# Editing a nanobody against a bacterial ABM domain-containing protein

The target is an ABM domain-containing protein from bacteria.

Target sequence: MSSPVIVIAQLEAKPEFAPQFRAALDPLIAATLQEAGCLRYQLHQDLDNPHGWMLYEVWESDAALTAHQGQPHFTKFVTTAEPWFAGSTIRRYQPLDA

Starting nanobody, numbered sequentially along the chain: QVQLVESGGGLVQAGGSLRLSCAASGRTSGIAIMGWFRRAPGKEREFVATIIWDSGRTFYTDSVKGRFTISRDHAKNTVSLQMNSLRPEDTAVYYCAALERSSGTTIIGRLFYWGQGTRVTVSA

Computed backbone of the complex, before any changes:
Amino acid sequence: MSSPVIVIAQLEAKPEFAPQFRAALDPLIAATLQEAGCLRYQLHQDLDNPHGWMLYEVWESDAALTAHQGQPHFTKFVTTAEPWFAGSTIRRYQPLDA
Amino acid sequence: QVQLVESGGGLVQAGGSLRLSCAASGRTSGIAIMGWFRRAPGKEREFVATIIWDSGRTFYTDSVKGRFTISRDHAKNTVSLQMNSLRPEDTAVYYCAALERSSGTTIIGRLFYWGQGTRVTVSA
């Protein structure tokens, strides 16, 4: 039995690499949206930090999220962007019915 | 706090085979994915193959599909890469990589743990 997983990924680039970082997010997003288990994958600009972004993600299951992290487009992004990161915080959430 | 040690590299003629192995130690319970990357002389590090630790599902870069096989051994905390039909363009330093499962914690400046690499040379 699987349930949806929400991910909030807060990403920050070093100032000198912010343009390259931002550009590299585009192919990551495009390929990720083609994954069958990806229900949402939306990039947001941090209003207080021009070099920070947030990805709001919805995955059909934890297995779908794990498969995403094994994909070539994910691993290519992470390894290409590694020297550009100032920091990141990635948290997973379970939807609640209210 | 995951340590990765590669082995199995060497010199081989084109058309030959090699098997790489990578042993993980330390806090391995959080590993969700293991894989192999390579850096050819004068080139950027590139993705070769990954395996999802729990399910065994695999992903390969196009140039190695049908020739390379990634596998894992849960008991030994190892991942292996069987490389068949090797070509001179496969010459590179091969790095083992591990990705921790996102657990809802903490600031991470790095998502992958990396080994020190093992050299593979494929002669024409």
């Amino acid at each position: 039995m699987s349930s949806p997983v929400i991910v909030i990924a807060q990403l920050e680039a070093k100032p000198e690499f912010a343009p390259q970082f931002r550009a590299a997010l585009d192919p990551l997003i495009a390929a990720t949206l083609q994954e069958a288990g990806c229900l949402r994958y939306q990039l947001h600009q941090d209003l207080d930090n021009p070099h920070g972004w947030m990805l709001y993600e919805v995955w059909e299951s934890d297995a779908a999220l794990t498969a995403h992290q094994g994909q070539p487009h994910f691993t290519k992004f992470v390894t290409t962007a590694e020297p550009w990161f100032a920091g990141s915080t990635i948290r997973r959430y379970q939807p609640l019915d209210a | 706090q995951v340590q990765l040690v590669e082995s199995g590299g060497g010199l081989v003629q084109a058309g030959g085979s090699l098997r790489l192995s990578c042993a993980a130690s330390g806090r391995t319970s959080g590993i969700a994915i293991m894989g192999w990357f390579r850096r050819a002389p004068g080139k950027e590090r590139e993705f070769v193959a990954t395996i999802i630790w729990d399910s065994g599902r695999t992903f390969y870069t196009d140039s190695v599909k049908g020739r390379f096989t990634i596998s894992r051994d849960h008991a030994k905390n190892t991942v292996s890469l069987q490389m068949n039909s090797l070509r001179p363009e496969d010459t590179a330093v091969y790095y083992c990589a591990a990705l921790e499962r996102s657990s809802g914690t903490t600031i991470i400046g790095r998502l992958f743990y990396w080994g020190q690499g093992t050299r593979v040379t494929v002669s024409a």

All structures and effects on binding here are computed predictions, not measurements.

## CDR3 and its neighbours in CDR1 and CDR2

Binder I107, in CDR3, only grazes target S88 and T89, so would I107N count as an affinity-maturing edit? Yes, predicted affinity rises, and the variant becomes the reference, the best design so far. N107 hydrogen-bonds to target S88, and binder T105 gains contacts with target T89 and R91. Closer engagement with this strand probably outweighs the contacts lost by binder G104 and L111.

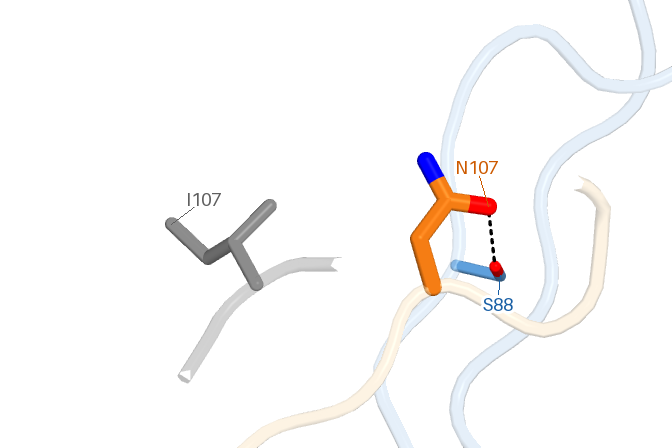
I107N beside target S88, with the old side chain gray, the new one orange and the target blue. Each close-up shows one of several predicted models, with close polar atoms joined by dashes; the text counts only contacts that most of the models share.

Binder L99 and S103 lightly touch target Q69 and R92, respectively; is the L99Y, S103Y variant stronger than the reference? No, it is predicted to be about equivalent and is set aside. Y99 meets target Q69 and F74, while Y103 meets I90 and R92. Losses elsewhere, including binder S102's backbone hydrogen bond to target R92, may cancel these gains.

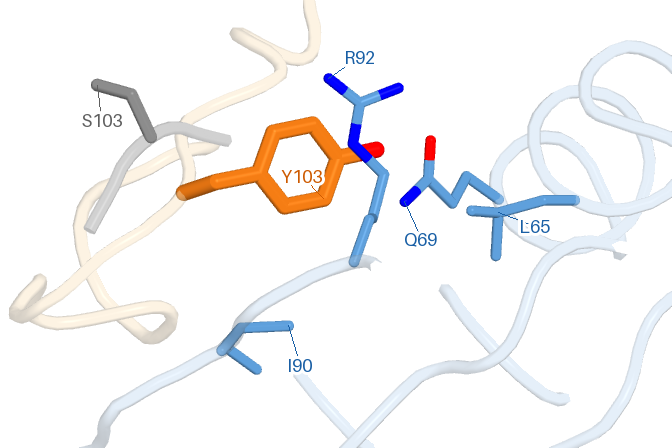
S103Y near target L65, Q69, I90 and R92.

Binder I33 rests on target T66, Q69 and G70, binder F59 on G70 and Q71, and binder G109 skims E82, F85 and S88. Is the nanobody improved by I33H, F59H and G109N? It appears not; predicted binding worsens greatly. No reliable bound arrangement emerges, so contacts cannot show which edit is responsible.

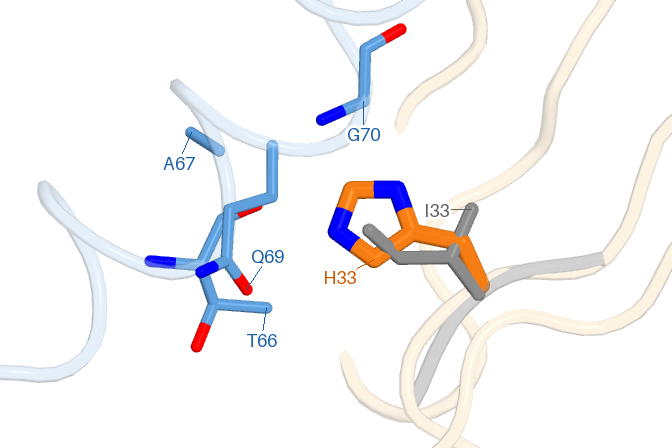
I33H laid onto the earlier pose, near target T66, A67, Q69 and G70.

Binder I108 nestles among target V78, F85, S88 and I90, with a backbone hydrogen bond to S88, while binder G109 scarcely reaches the target. In which direction do I108T and G109L push binding? Downward, in the prediction. L109 reaches target F85, but T108 holds no lasting contact, and binder T105 and T106 lose bonds to the target strand. A small polar threonine probably fills this hydrophobic patch poorly, though either edit could contribute.

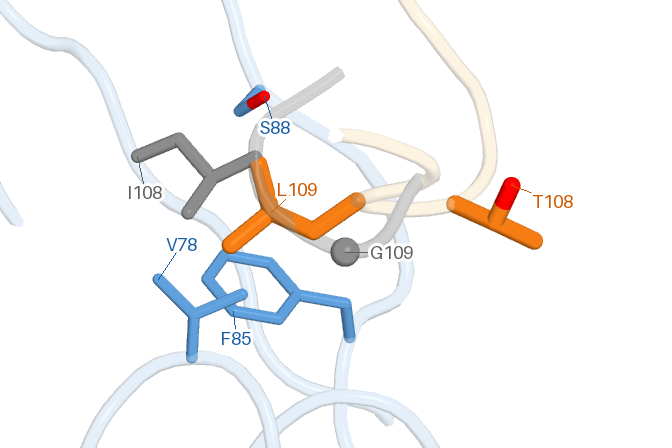
I108T and G109L with target V78, F85 and S88.

Binder S102 offers just a backbone hydrogen bond to target R92, so what is S102I likely to do to binding? The prediction is an enhancement, and the edit joins the reference. I102 keeps that bond and settles against target Q69, I90 and R92, while binder E100 gains a backbone hydrogen bond to Q69. The larger nonpolar side chain seems to bridge the target's helix and strand.

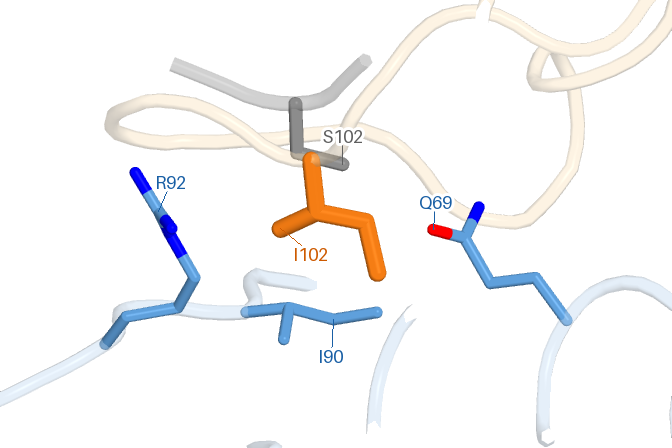
S102I among target Q69, I90 and R92.

## Target G70 and the patch around F85

Binder F59 covers target A67, G70 and Q71, binder E100 has its backbone bond to Q69, and binder G104 brushes I90 and R91. Would F59V, E100Q and G104E mature affinity? No, they erode predicted affinity. Q100 keeps the bond, but V59 hardly reaches the target and E104 finds no stable partner. Binder T105 and N107 also lose strand contacts. Both the missing aromatic ring and a less flexible CDR3 could contribute.

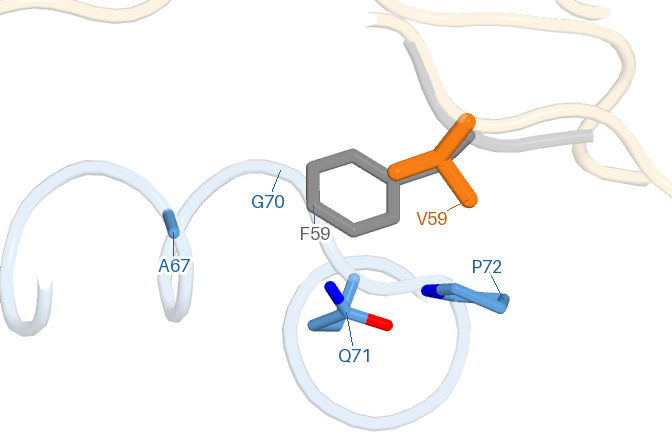
F59V beside target A67, G70, Q71 and P72.

Binder T50, in CDR2, sits against target G70 and hydrogen-bonds to its backbone; is the T50V variant a stronger binder? No, it is predicted to be far weaker. Valine has nearly the same shape and still touches G70, but lacks the hydroxyl, which suggests that the hydrogen bond matters greatly. Binder I33 also loses contact with G70.

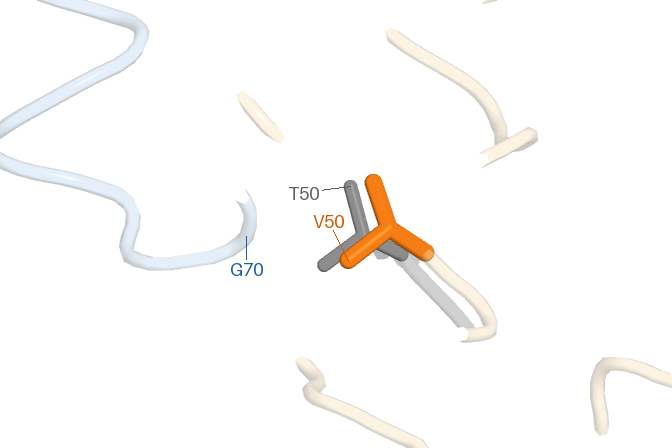
T50V next to target G70.

Binder I33 touches target Q69 and G70, binder L99 touches Q69, and binder G109 skims E82, F85 and S88. Do I33Q, L99F and G109F improve the nanobody? Apparently not; modelled binding falls sharply. The variant cannot be placed on the target with confidence, leaving the cause unresolved.

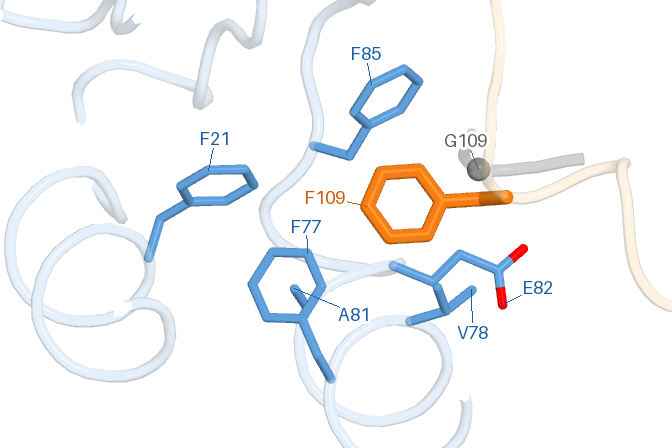
G109F amid target F21, F77, V78, A81, E82 and F85.

Binder I52 contacts target T66 and A67, binder T105 touches T89 and hydrogen-bonds to R91, and binder I108 occupies the F85 patch. Which way do I52T, T105E and I108L push binding? Upward, as computed, and all three enter the reference. T52 retains target T66, E105 retains T89, and L108 retains F85, S88 and I90. Contacts are lost and none are added, so they do not explain the gain.

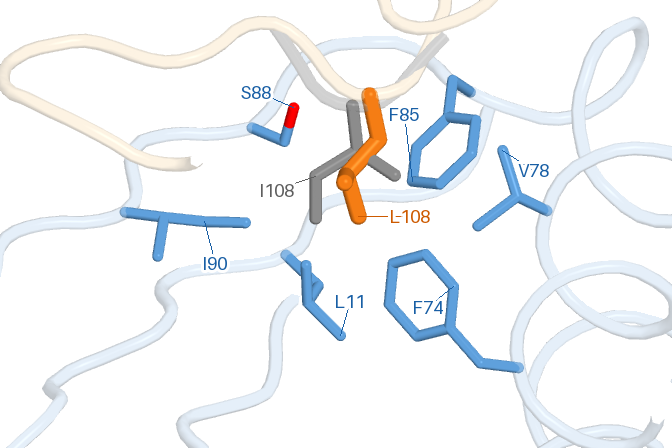
I108L among target L11, F74, V78, F85, S88 and I90.

With binder L108 lying against target F85, S88 and I90, what is L108G likely to do? It is expected to diminish binding. Glycine makes no lasting contact, the backbone hydrogen bond to S88 disappears, and binder L111 leaves target F74. The patch appears to need a substantial hydrophobic side chain to anchor the loop.

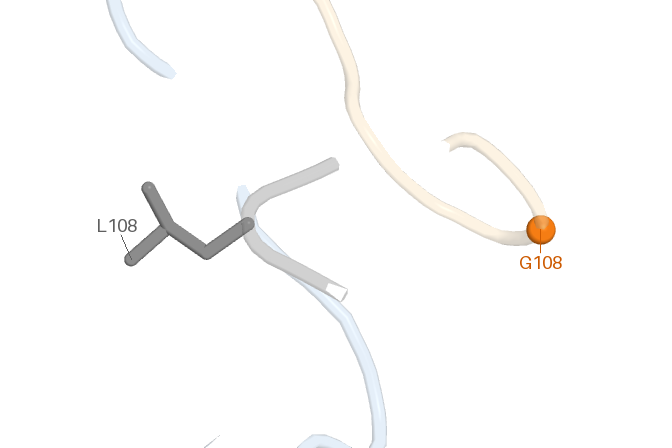
L108G, with the old binder laid onto the new pose.

Would T50H, replacing the binder threonine bonded to target G70, mature affinity? No, predicted affinity drops steeply. H50 still hydrogen-bonds to the G70 backbone and also reaches target T75, while binder W114 loses target T79. A hydrogen bond alone seems insufficient here, perhaps because the bulkier ring shifts how the nanobody sits.

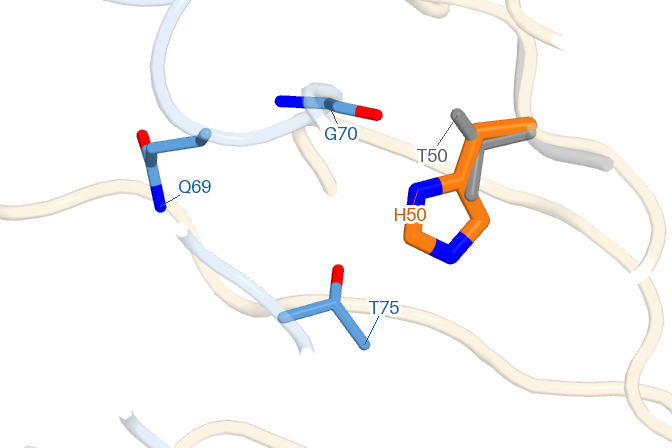
T50H with target Q69, G70 and T75.

## Target Q69 and the S88–R92 strand

Binder R101 grazes target T66 and Q69, while binder I102 lies among Q69, I90 and R92. Is the R101Q, I102S variant stronger than the reference? No, it is modelled as weaker. Q101 hydrogen-bonds to target Q69 and touches R92, but S102 has no steady partner and binder E100 loses its backbone bond. Given the earlier S102I trial, losing isoleucine is the likelier cause.

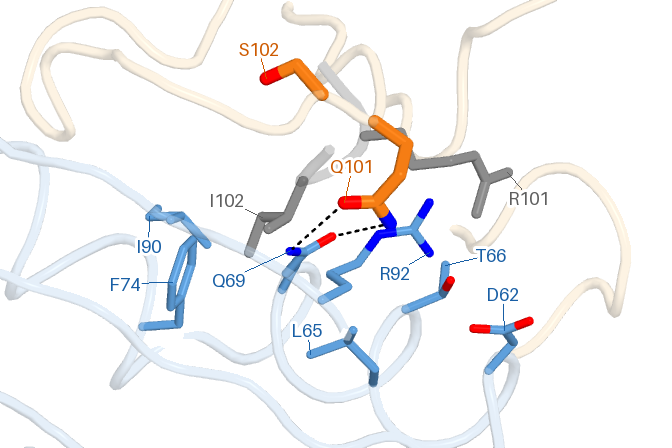
R101Q and I102S near target T66, Q69, I90 and R92.

Binder I33 touches target T66, Q69 and G70, and binder N107 now only brushes S88. Is the nanobody improved by I33V and N107H? It appears so; predicted binding rises, and both edits join the reference. V33 keeps target Q69 and G70, while H107 hydrogen-bonds to the backbone of target S88. Renewed contact with the strand may help, although this trial alone cannot separate the edits.

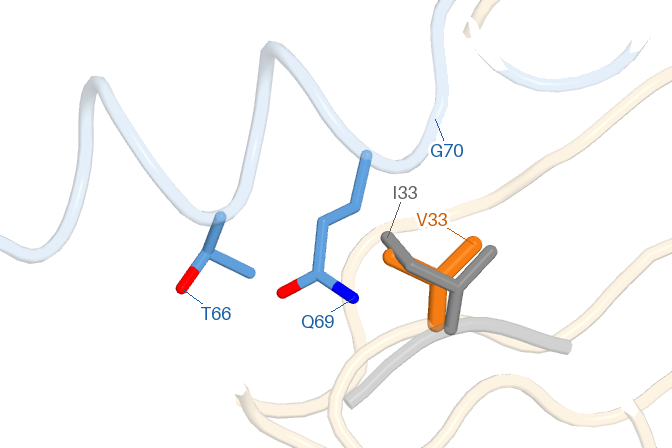
I33V beside target T66, Q69 and G70.

Binder V33 rests on target Q69 and G70, so where does V33I push binding? Nowhere much, by prediction, and valine stays. Isoleucine regains target T66 without evident benefit. Either side chain seems adequate, which points to N107H as the source of the preceding gain.

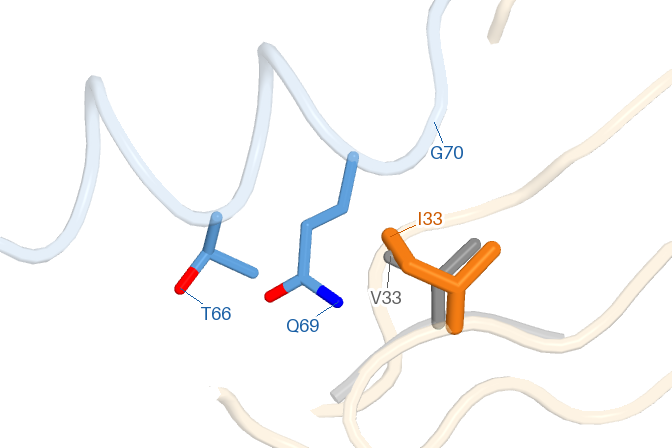
V33I beside target T66, Q69 and G70.

Binder E105 touches target T89, and binder L108 contacts F74, V78, F85, S88 and I90. What are E105T and L108I likely to do? Essentially nothing to predicted binding, so the reference stands. T105 recovers the hydrogen bond to target R91, while I108 loses F74. This hints that I52T drives the earlier three-edit gain, although it is never tested alone.

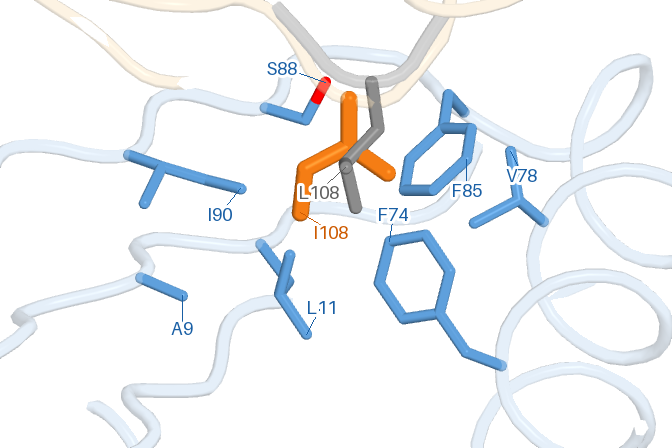
L108I among target L11, F74, V78, F85, S88 and I90.

Binder H107 hydrogen-bonds to the backbone of target S88; would H107F mature affinity? No, computed affinity stays about flat, and histidine remains. F107 gives up that bond but leans on target T89, and binder L108 now pairs with S88 backbone to backbone. Ring packing can apparently substitute for the polar contact.

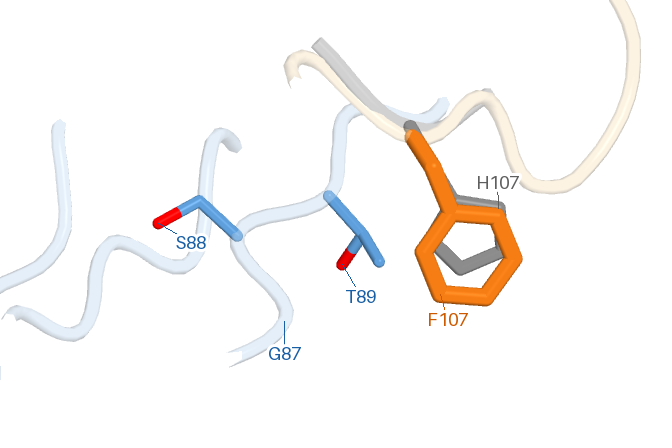
H107F alongside target G87, S88 and T89.

Binder I102 spans target Q69, I90 and R92, and binder E105 touches T89. Is the I102S, E105T variant stronger? No, the prediction is weaker. S102 merely grazes target R92, although T105 bonds to R91. Binder R101 forms a salt bridge with target D62 but also approaches the like-charged R92. Since E105T is tolerated alongside L108I, the missing isoleucine again looks responsible.

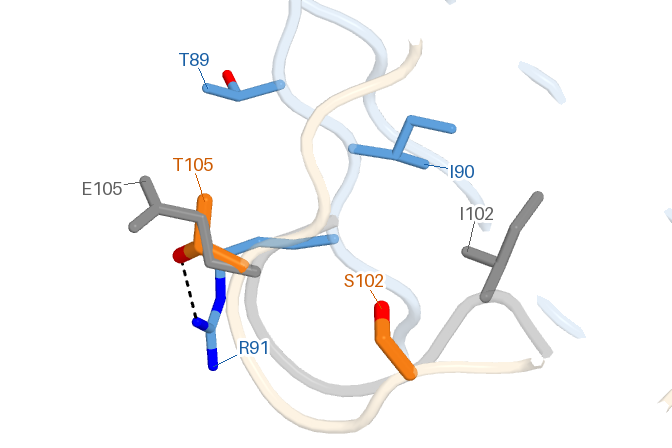
I102S and E105T with target T89, I90 and R91.

Binder A32, in CDR1, lightly touches target T66 and Q69; does A32D improve the nanobody? It appears not; predicted binding worsens. D32 presses against target T66, which does not itself explain the decline. One possibility is the cost of partly burying a charge without a partner.

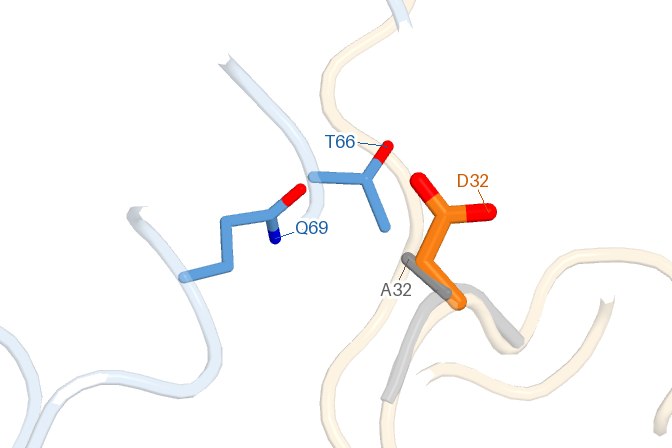
A32D near target T66 and Q69.

## The whole interface

The best design carries I33V, I52T, S102I, T105E, I107H and I108L. It is predicted to bind far better than the starting nanobody, with a confidently modelled interface.

Final sequence: QVQLVESGGGLVQAGGSLRLSCAASGRTSGIAVMGWFRRAPGKEREFVATITWDSGRTFYTDSVKGRFTISRDHAKNTVSLQMNSLRPEDTAVYYCAALERISGETHLGRLFYWGQGTRVTVSA

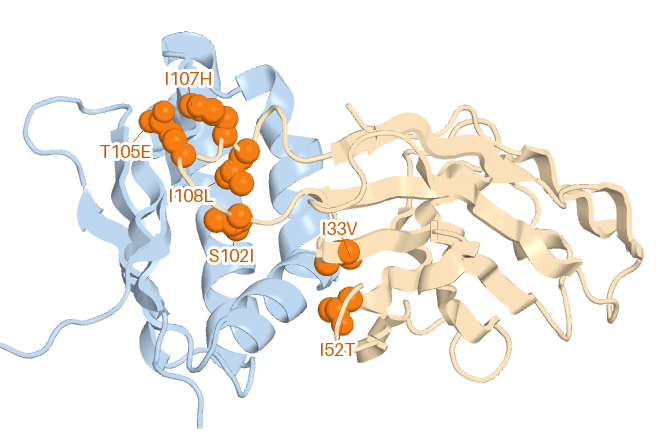
The final complex, with the target pale blue, the binder pale orange and side chains that differ from the start as orange spheres.

What does this target want from a binder? The predictions favor two hydrophobic anchors in CDR3: isoleucine at 102 against target Q69, I90 and R92, and leucine or isoleucine at 108 in the F85 patch. Between them, binder T106 pairs with the backbone of target I90, and histidine or phenylalanine suits binder position 107. In CDR2, they favor threonine at 50, which is compact and can hydrogen-bond to target G70.

Valine or isoleucine serves at binder position 33. Binder F59 seems worth keeping, though it is only changed alongside other edits. The binder's aromatic F37, F47, F112 and W114 cover the target helix from P72 to T79 and remain untested.

The predictions disfavor shrinking either anchor, removing the hydroxyl or adding bulk at binder position 50, and placing aspartate at 32. Every combination that replaces binder G109 also fares worse, though none isolates that residue.